Biochemist: The target is bS6, a protein of the small ribosomal subunit, from Alphaproteobacteria. Its sequence is: MAYYESVLVFRQDLTEPQVKEKAAKFTEIIKELGGNVKSTEFWGLKNLAYVIRKNRKAHYVMLNIELPGEQIAELERRSRIDEDVIRFLNVRVDELATTPSVMMKKNNEEGE

The binder is an antibody Fv, with heavy (HC) and light (LC) variable domains that start as: VH: QITLKESGPTLVKPTQTLTLTCTVSGFSISEMDMHWIRQPPGKALEWLGVILLDGKKLYNAAFMSRLTITKDNSKNQVVLTMNNMDPVDTATYYCAASLVGLGIFYLWGQGTLVTVSS VL: DIQMTQSPSSLSASVGDRVTITCKASQDIENELAWYQQKPGKAPKLLIYLASKRRTGVPDRFSGSGYGTDFTFTISSLQPEDIATYFCQQSDKIPYTFGQGTKLEIK

The predicted pose of the binder on its target:
């Protein structure tokens, strides 16, 4: 099991209910891939520092996830093909992240 | 494991051109915004510029006349070029990666001190 | 350019003390503010982003608050390893700008 801070960036014209619906769909995708979503943060509609695919704003959702490391490529593939996802980023955090954390301890014990 | 490592000369004479290379491992620079940030000794950090996912470049107006940021996706490297160096440009230079579309510097290199003196 | 003004510029405190650092933006930046810790000779480390969200792995004693122009960073119970310089940074608009820093020392 590896741990990721997974940021999804959705096109500006989604409504808040649609963003929640998308977050739920990605939560199910992560479960299908053998992972789990520990928490979800809705950052809201944010001004972009630059235009992305004709969007000046975007909805940001951050998922704290655990996922088998070999499955990150498939999660990224599914993120890439979703028409509402204009960008995504997965940053690995693990037991080598230099500080003990609740996330790191829990995941090491569950990584069986 | 993700690492960013700056490399290049540590001593530059006034008027010379500085070239620094940031070598990234653990992720593809084709999927992130890559920044250069510097810190003069004992002073605040100064953002220099960014090369975006799609290759577009945005520079701090204070430096844009002498600054070029480029990248080589195949080598996973980002390059800073800064012309006409002056002793006031003495600083530790960092490469950093931001969350896409936001200026939150999530990942930093170790930095390299560049001294500009005759 | 958005100016970021930190106070105090330096601070001495004892282990176990509550420490508060403030940051003021010259214009409304909503919640687009980050806090970094920098130890001598090291790169900054992101502690807090979007004014109040802790980066994964950052201890609970670190917190942030604020919206608009006035922001606060708090260490609830100072530890010896917290000796560092702390910076705020606005993430709202290019050029991104940083506070001058607050040097924190242990008495």
């Amino acid at each position: 099991m590896a741990y990721y801070e997974s940021v999804l960036v959705f096109r500006q014209d989604l409504t808040e209910p649609q963003v929640k619906e998308k977050a739920a769909k990605f939560t199910e995708i992560i479960k299908e891939l053998g992972g789990n979503v520990k928490s979800t943060e809705f950052w809201g509609l944010k001004n972009l520092a630059y235009v992305i695919r004709k969007n000046r704003k975007a909805h940001y959702v951050m998922l704290n996830i655990e996922l088998p490391g070999e499955q990150i490529a498939e999660l990224e593939r599914r993120s890439r093909i979703d028409e509402d996802v204009i960008r995504f980023l997965n940053v690995r955090v693990d037991e080598l992240a230099t500080t003990p954390s609740v996330m790191m301890k829990k995941n090491n014990e569950e990584g069986e | 494991q993700i690492t960013l490592k700056e490399s290049g000369p540590t001593l530059v004479k006034p008027t010379q051109t500085l070239t620094l290379t940031c070598t990234v491992s653990g992720f593809s620079i084709s999927e992130m915004d890559m920044h250069w940030i510097r810190q003069p000794p004992g002073k605040a950090l100064e953002w220099l510029g960014v090369i975006l996912l799609d290759g577009k470049k945005l520079y701090n107006a204070a430096f844009m006349s002498r600054l070029t940021i480029t990248k080589d996706n195949s080598k996973n490297q980002v390059v800073l070029t800064m012309n006409n160096m002056d002793p006031v440009d003495t600083a530790t230079y960092y490469c950093a990666a931001s969350l896409v579309g936001l200026g939150i510097f999530y990942l930093w290199g170790q930095g390299t001190l560049v001294t500009v003196s005759s | 350019d958005i100016q970021m003004t930190q106070s105090p510029s330096s601070l001495s405190a004892s282990v176990g003390d509550r420490v508060t650092i403030t940051c003021k933006a010259s214009q409304d930046i909503e919640n687009e503010l980050a806090w970094y810790q920098q130890k001598p000779g090291k790169a900054p480390k992101l502690l807090i982003y979007l004014a109040s969200k802790r980066r994964t792995g950052v201890p609970d004693r670190f917190s942030g608050s604020g919206y608009g122009t006035d922001f606060t960073f708090t260490i609830s119970s100072l530890q010896p390893e917290d000796i560092a310089t702390y910076f705020c940074q606005q993430s709202d608009k290019i050029p991104y700008t940083f506070g001058q820093g607050t040097k924190l020392e242990i008495k």

Where on the target does it sit?

Structural biologist: Mostly on the strands, which present hydrophobic W43, Y60, L89 and V91 alongside charged E5, E41, K46 and R87. The site also takes in a loop carrying A49 and Y50, and E76 on a helix. All structures and binding effects here are computed rather than measured, and may be mistaken. Numbering runs sequentially along each chain, not by an antibody scheme, and residues without HC or LC belong to the target.

Biochemist: What does HC Y106D, in CDR-H3, do to the starting design?

Structural biologist: Predicted affinity decreases. The tyrosine hydrogen-bonds to E5 and lies against both E5 and V91. The aspartate design cannot be placed reliably, so its contacts are unknown, but trading that ring for a negative charge near a glutamate is plausibly unfavorable. The starting design remains the current lead.

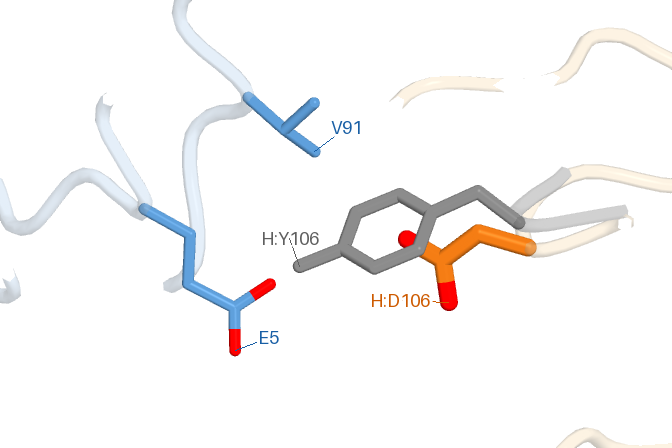
HC Y106D overlaid on the earlier pose near E5 and V91, with the old side chain gray, the new one orange and target residues blue. Here and below, any dashes link polar atoms that lie close in one sampled model; the discussion ignores those that don't recur across predictions.

Biochemist: What about HC E31K, in CDR-H1?

Structural biologist: Predicted affinity is higher, and this becomes the current lead. The glutamate forms a salt bridge with R80 but sits close to the like charge of E76. Lysine pairs with E76 instead. Turning repulsion into attraction seems to outweigh losing the R80 bridge and, elsewhere, the hydrogen bond from HC Y106 to E5.

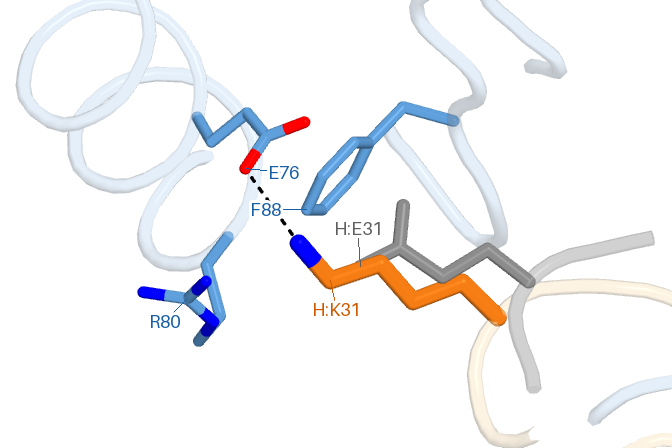
HC E31K with target residues E76, R80 and F88.

Biochemist: And its neighbor, HC M32L?

Structural biologist: Predicted affinity is about the same, so methionine stays. The pose shifts, but both side chains only graze L89, which may be why exchanging one hydrophobic residue for another matters little.

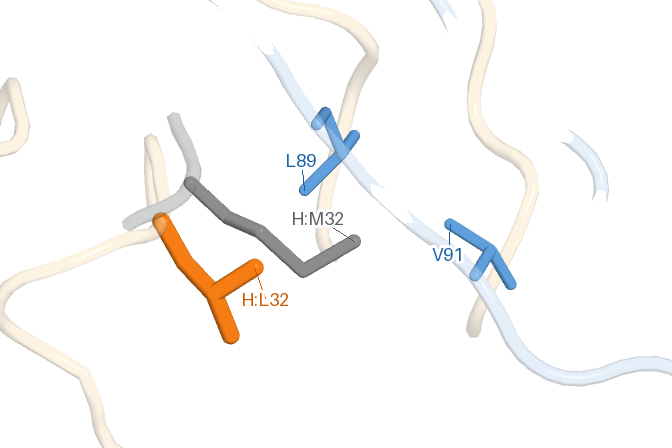
HC M32L beside target residues L89 and V91.

Biochemist: How does LC L50T, in CDR-L2, fare?

Structural biologist: It is predicted to destabilize the complex and is dropped. Leucine rests against W43, whereas the smaller, more polar threonine only brushes W43 and K46. The pose also moves, with HC Y106 leaving L89 for E5. Poorer coverage of the tryptophan is the likely cost.

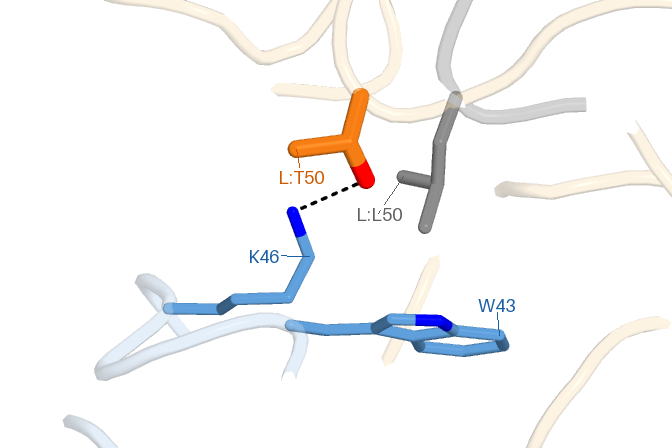
LC L50T with target residues W43 and K46.

Biochemist: What happens with LC Y49R, in the adjoining framework?

Structural biologist: Predicted affinity increases. Tyrosine hydrogen-bonds to E41 and lies against W43. Arginine keeps the W43 contact and forms salt bridges with both E5 and E41, so a long, positive side chain appears well suited to this acidic patch beside an aromatic ring. HC Y106 also regains its hydrogen bond to E5, while losing touch with L89. The current lead is now HC E31K + LC Y49R.

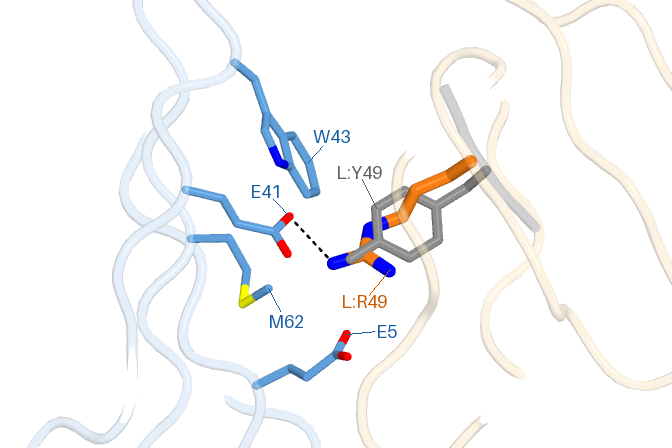
LC Y49R among target residues E5, E41, W43 and M62.

Biochemist: What does LC N31I do in CDR-L1?

Structural biologist: The predicted effect is negative. Asparagine hydrogen-bonds to K46, while isoleucine has no polar group to offer and finds no lasting contact. That missing bond probably contributes, and HC Y106 also stops resting against E5.

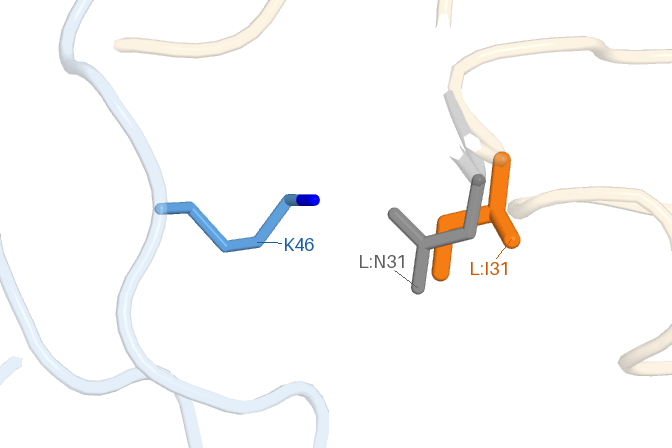
LC N31I near target residue K46.

Biochemist: And LC N31Y at the same position?

Structural biologist: Predicted affinity is far lower, so asparagine stays. Tyrosine exchanges the K46 hydrogen bond for one to the backbone of W43, and HC Y106 loses its contacts with E5 and V91. The bulky ring may gain its bond at the expense of the fit elsewhere.

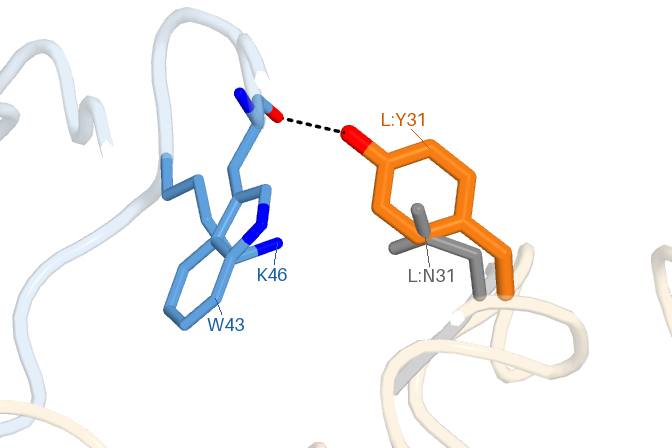
LC N31Y with target residues W43 and K46.

Biochemist: Back in CDR-H3, what comes of HC V100Y?

Structural biologist: The predicted effect is neutral, and valine is retained. Both residues lean on R87 and hydrogen-bond to Y60 through their own backbone. Tyrosine also reaches F88, while HC Y106 loses its packing against E5, so the larger side chain brings no evident net benefit.

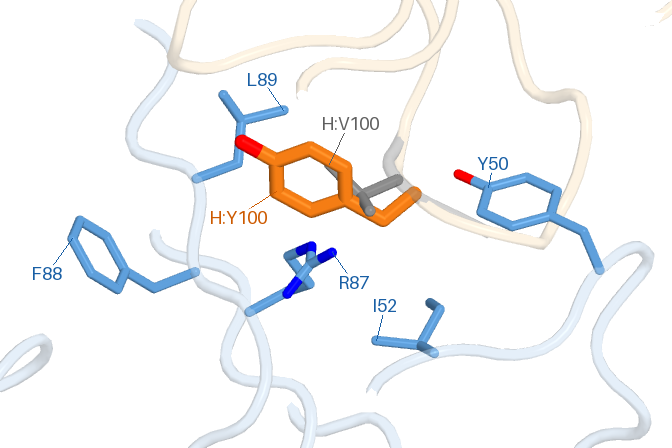
HC V100Y among target residues Y50, I52, R87, F88 and L89.

Biochemist: How about LC Y96R, in CDR-L3?

Structural biologist: Predicted affinity decreases, so tyrosine is kept. Either residue makes only glancing contact with A49, and the contacts don't explain the difference.

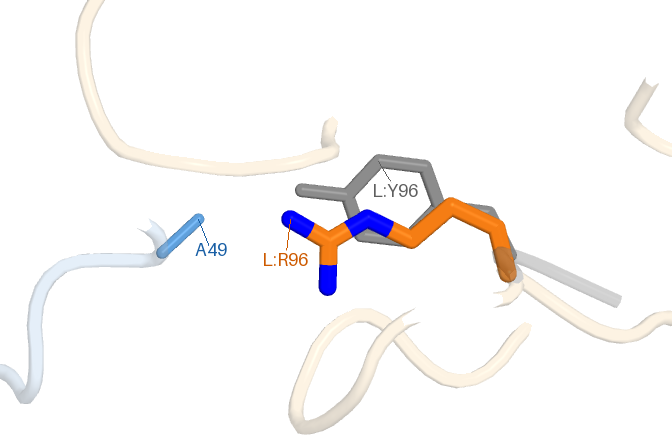
LC Y96R near target residue A49.

Biochemist: What is the effect of HC L58S, in CDR-H2?

Structural biologist: Predicted affinity is essentially unchanged. Leucine touches Y50, and serine has no consistent partner on the target, which suggests this particular contact is dispensable. The current lead keeps its leucine.

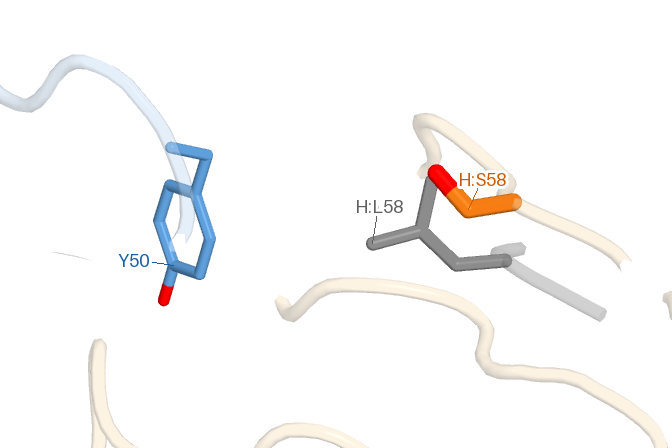
HC L58S beside target residue Y50.

Biochemist: And HC G101W, in CDR-H3?

Structural biologist: That mutation is predicted to destabilize the complex. Glycine uses its backbone to hydrogen-bond with Y50 and with the backbone of A49. Tryptophan instead presses against V9, L48, I52, I86 and R87, and both bonds disappear. HC D33 also loses its hold on Y50, and HC Y106 its bond to E5. Glycine stays, and it probably allows a close approach to the target loop that added hydrophobic contact cannot replace.

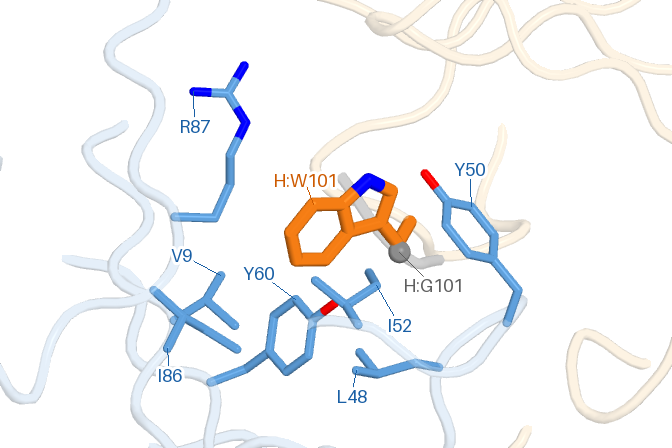
HC G101W among target residues V9, L48, Y50, I52, Y60, I86 and R87.

Biochemist: What does LC R55K do in CDR-L2?

Structural biologist: The predicted effect is positive, and the mutation joins the current lead. Arginine only skims E5 and V91 at this stage, and lysine skims E5 alone. The charge is the same, and the contacts offer no clear reason for the gain.

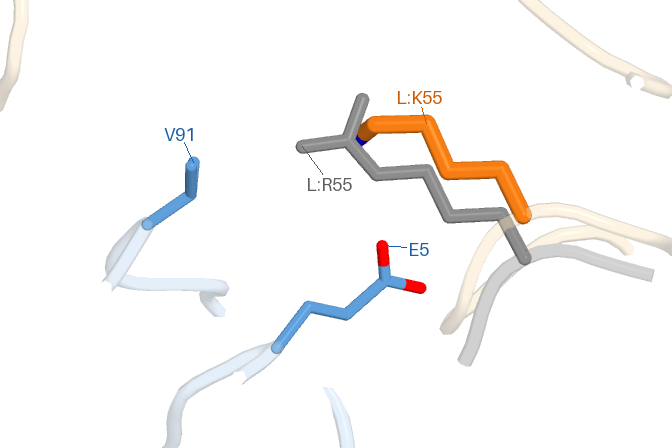
LC R55K with target residues E5 and V91.

Biochemist: In the same loop, how does LC L50V compare?

Structural biologist: Predicted affinity is lower, so leucine remains. Both residues sit against W43, so no lost contact accounts for it. Since valine and threonine are both shorter and branch close to the backbone, leucine's reach or shape may matter beyond simply being hydrophobic.

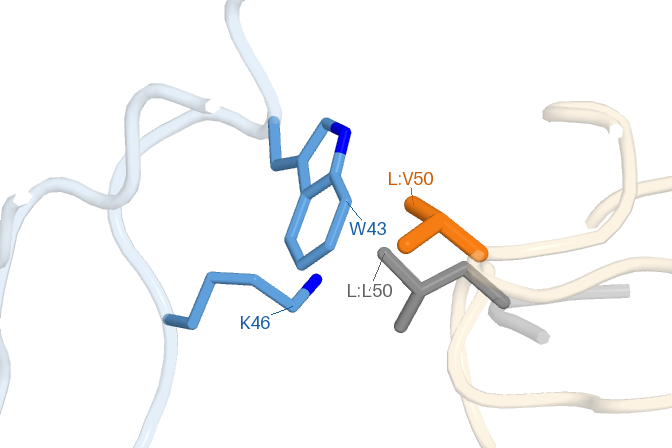
LC L50V beside target residues W43 and K46.

Biochemist: What about HC L52R, in CDR-H2?

Structural biologist: Predicted affinity holds roughly level, and the mutation is not carried forward. Arginine lies against Y50 as leucine does, perhaps because its long side chain supplies a comparable surface.

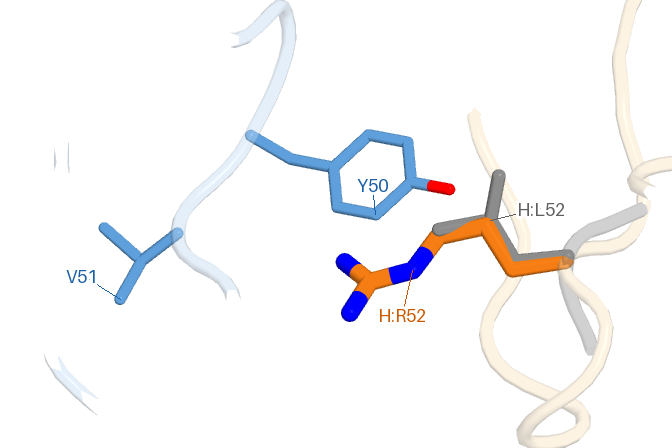
HC L52R with target residues Y50 and V51.

Biochemist: How does the design with LC E32W, in CDR-L1, turn out?

Structural biologist: Its predicted affinity is lower than the current lead's. Glutamate forms a salt bridge with K46, whereas tryptophan just rests on it. New contacts appear, including ones from HC L102 and LC S91 to K46, but the hydrogen bonds from LC N31 to K46 and from HC G101 to A49 are lost. The bulk seems to disturb more than it adds.

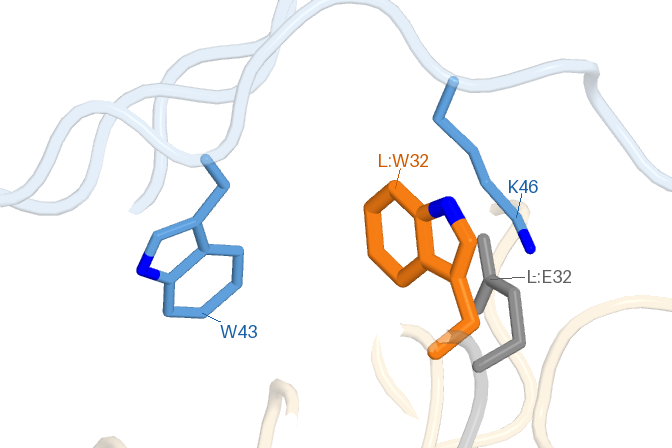
LC E32W near target residues W43 and K46.

Biochemist: And LC E32Q?

Structural biologist: There is no appreciable change in predicted affinity, and glutamate stays. Glutamine gives up the salt bridge and makes only faint contact with K46 and N47. The bridge therefore looks optional, which suggests that tryptophan's penalty comes more from its size than from the missing charge.

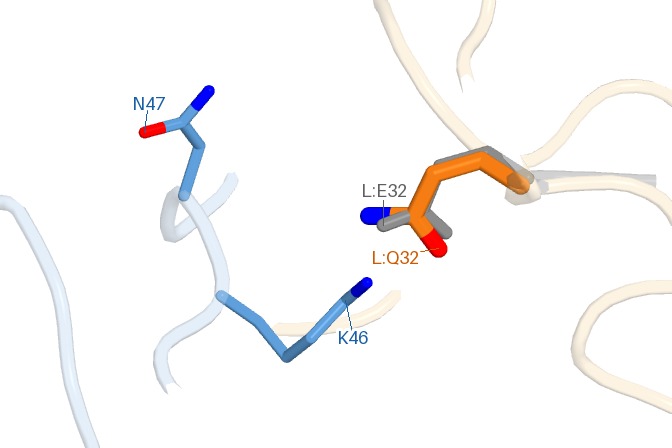
LC E32Q with target residues K46 and N47.

Biochemist: What happens with LC R49Y, which restores the framework tyrosine?

Structural biologist: Predicted affinity decreases sharply, so arginine is kept. Tyrosine still meets W43, but the salt bridges to E5 and E41 vanish, and LC T56 loses contacts with E5 and N64. New bridges from HC D54 to R87 and from LC K53 to E41 evidently do not compensate. This agrees with the earlier comparison of these two residues.

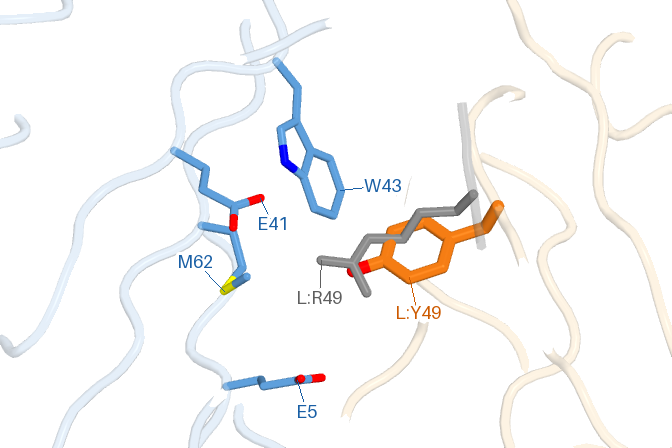
LC R49Y among target residues E5, E41, W43 and M62.

Biochemist: What does LC I94R do in CDR-L3?

Structural biologist: It is predicted to stabilize the complex and enters the current lead. Isoleucine hardly reaches A49, while arginine hydrogen-bonds to that residue's backbone. A longer side chain with hydrogen-bond donors at its tip probably suits an available carbonyl on this loop.

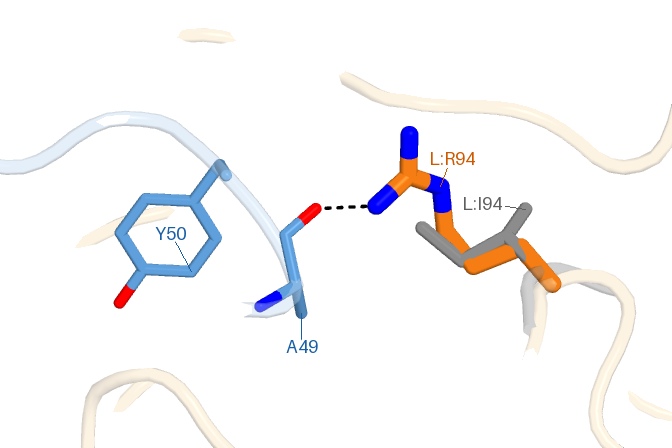
LC I94R beside target residues A49 and Y50.

Biochemist: Which design ranks highest overall?

Structural biologist: HC E31K + LC Y49R + LC R55K + LC I94R. Its predicted affinity is far higher than the starting design's, and its interface is modelled with confidence. Its sequence is: VH: QITLKESGPTLVKPTQTLTLTCTVSGFSISKMDMHWIRQPPGKALEWLGVILLDGKKLYNAAFMSRLTITKDNSKNQVVLTMNNMDPVDTATYYCAASLVGLGIFYLWGQGTLVTVSS VL: DIQMTQSPSSLSASVGDRVTITCKASQDIENELAWYQQKPGKAPKLLIRLASKRKTGVPDRFSGSGYGTDFTFTISSLQPEDIATYFCQQSDKRPYTFGQGTKLEIK

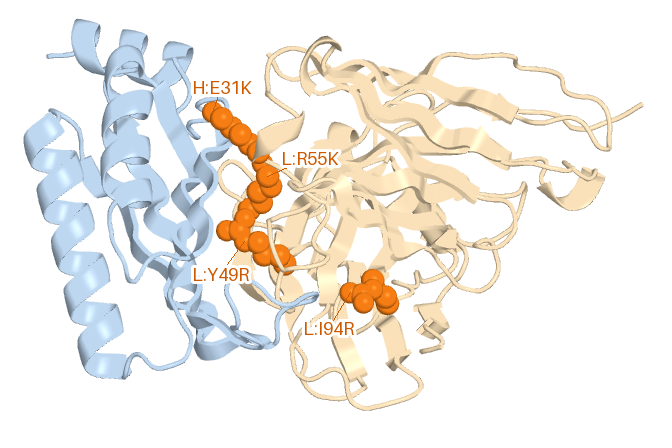
The whole final complex, with the target pale blue, the binder pale orange and side chains that differ from the start as orange spheres.

Biochemist: So what does this target want from a binder?

Structural biologist: The predictions favor positive side chains facing its glutamates: HC K31 at E76, and especially LC R49 between E5 and E41, with HC Y106 and LC T56 adding hydrogen bonds to E5. They also prefer LC K55 to arginine, for unclear reasons. Around W43 they favor hydrophobic cover, which comes from LC L50, HC L99 and HC L102.

At the target loop, the preferred arrangement is tiny HC G101 bonding through its backbone, HC D33 bonding to Y50 and LC R94 reaching the backbone of A49. Beside K46, it is modestly sized polar residues, LC N31 and either LC E32 or LC Q32. HC positions 32, 52, 58 and 100 each tolerate the one alternative tried.

The predictions argue against acidic residues facing E5 or E76, short branched replacements for LC L50, isoleucine in place of LC N31 and arginine in place of LC Y96. They also disfavor large aromatics at HC G101, LC N31 and LC E32, where new contacts come at the cost of existing hydrogen bonds.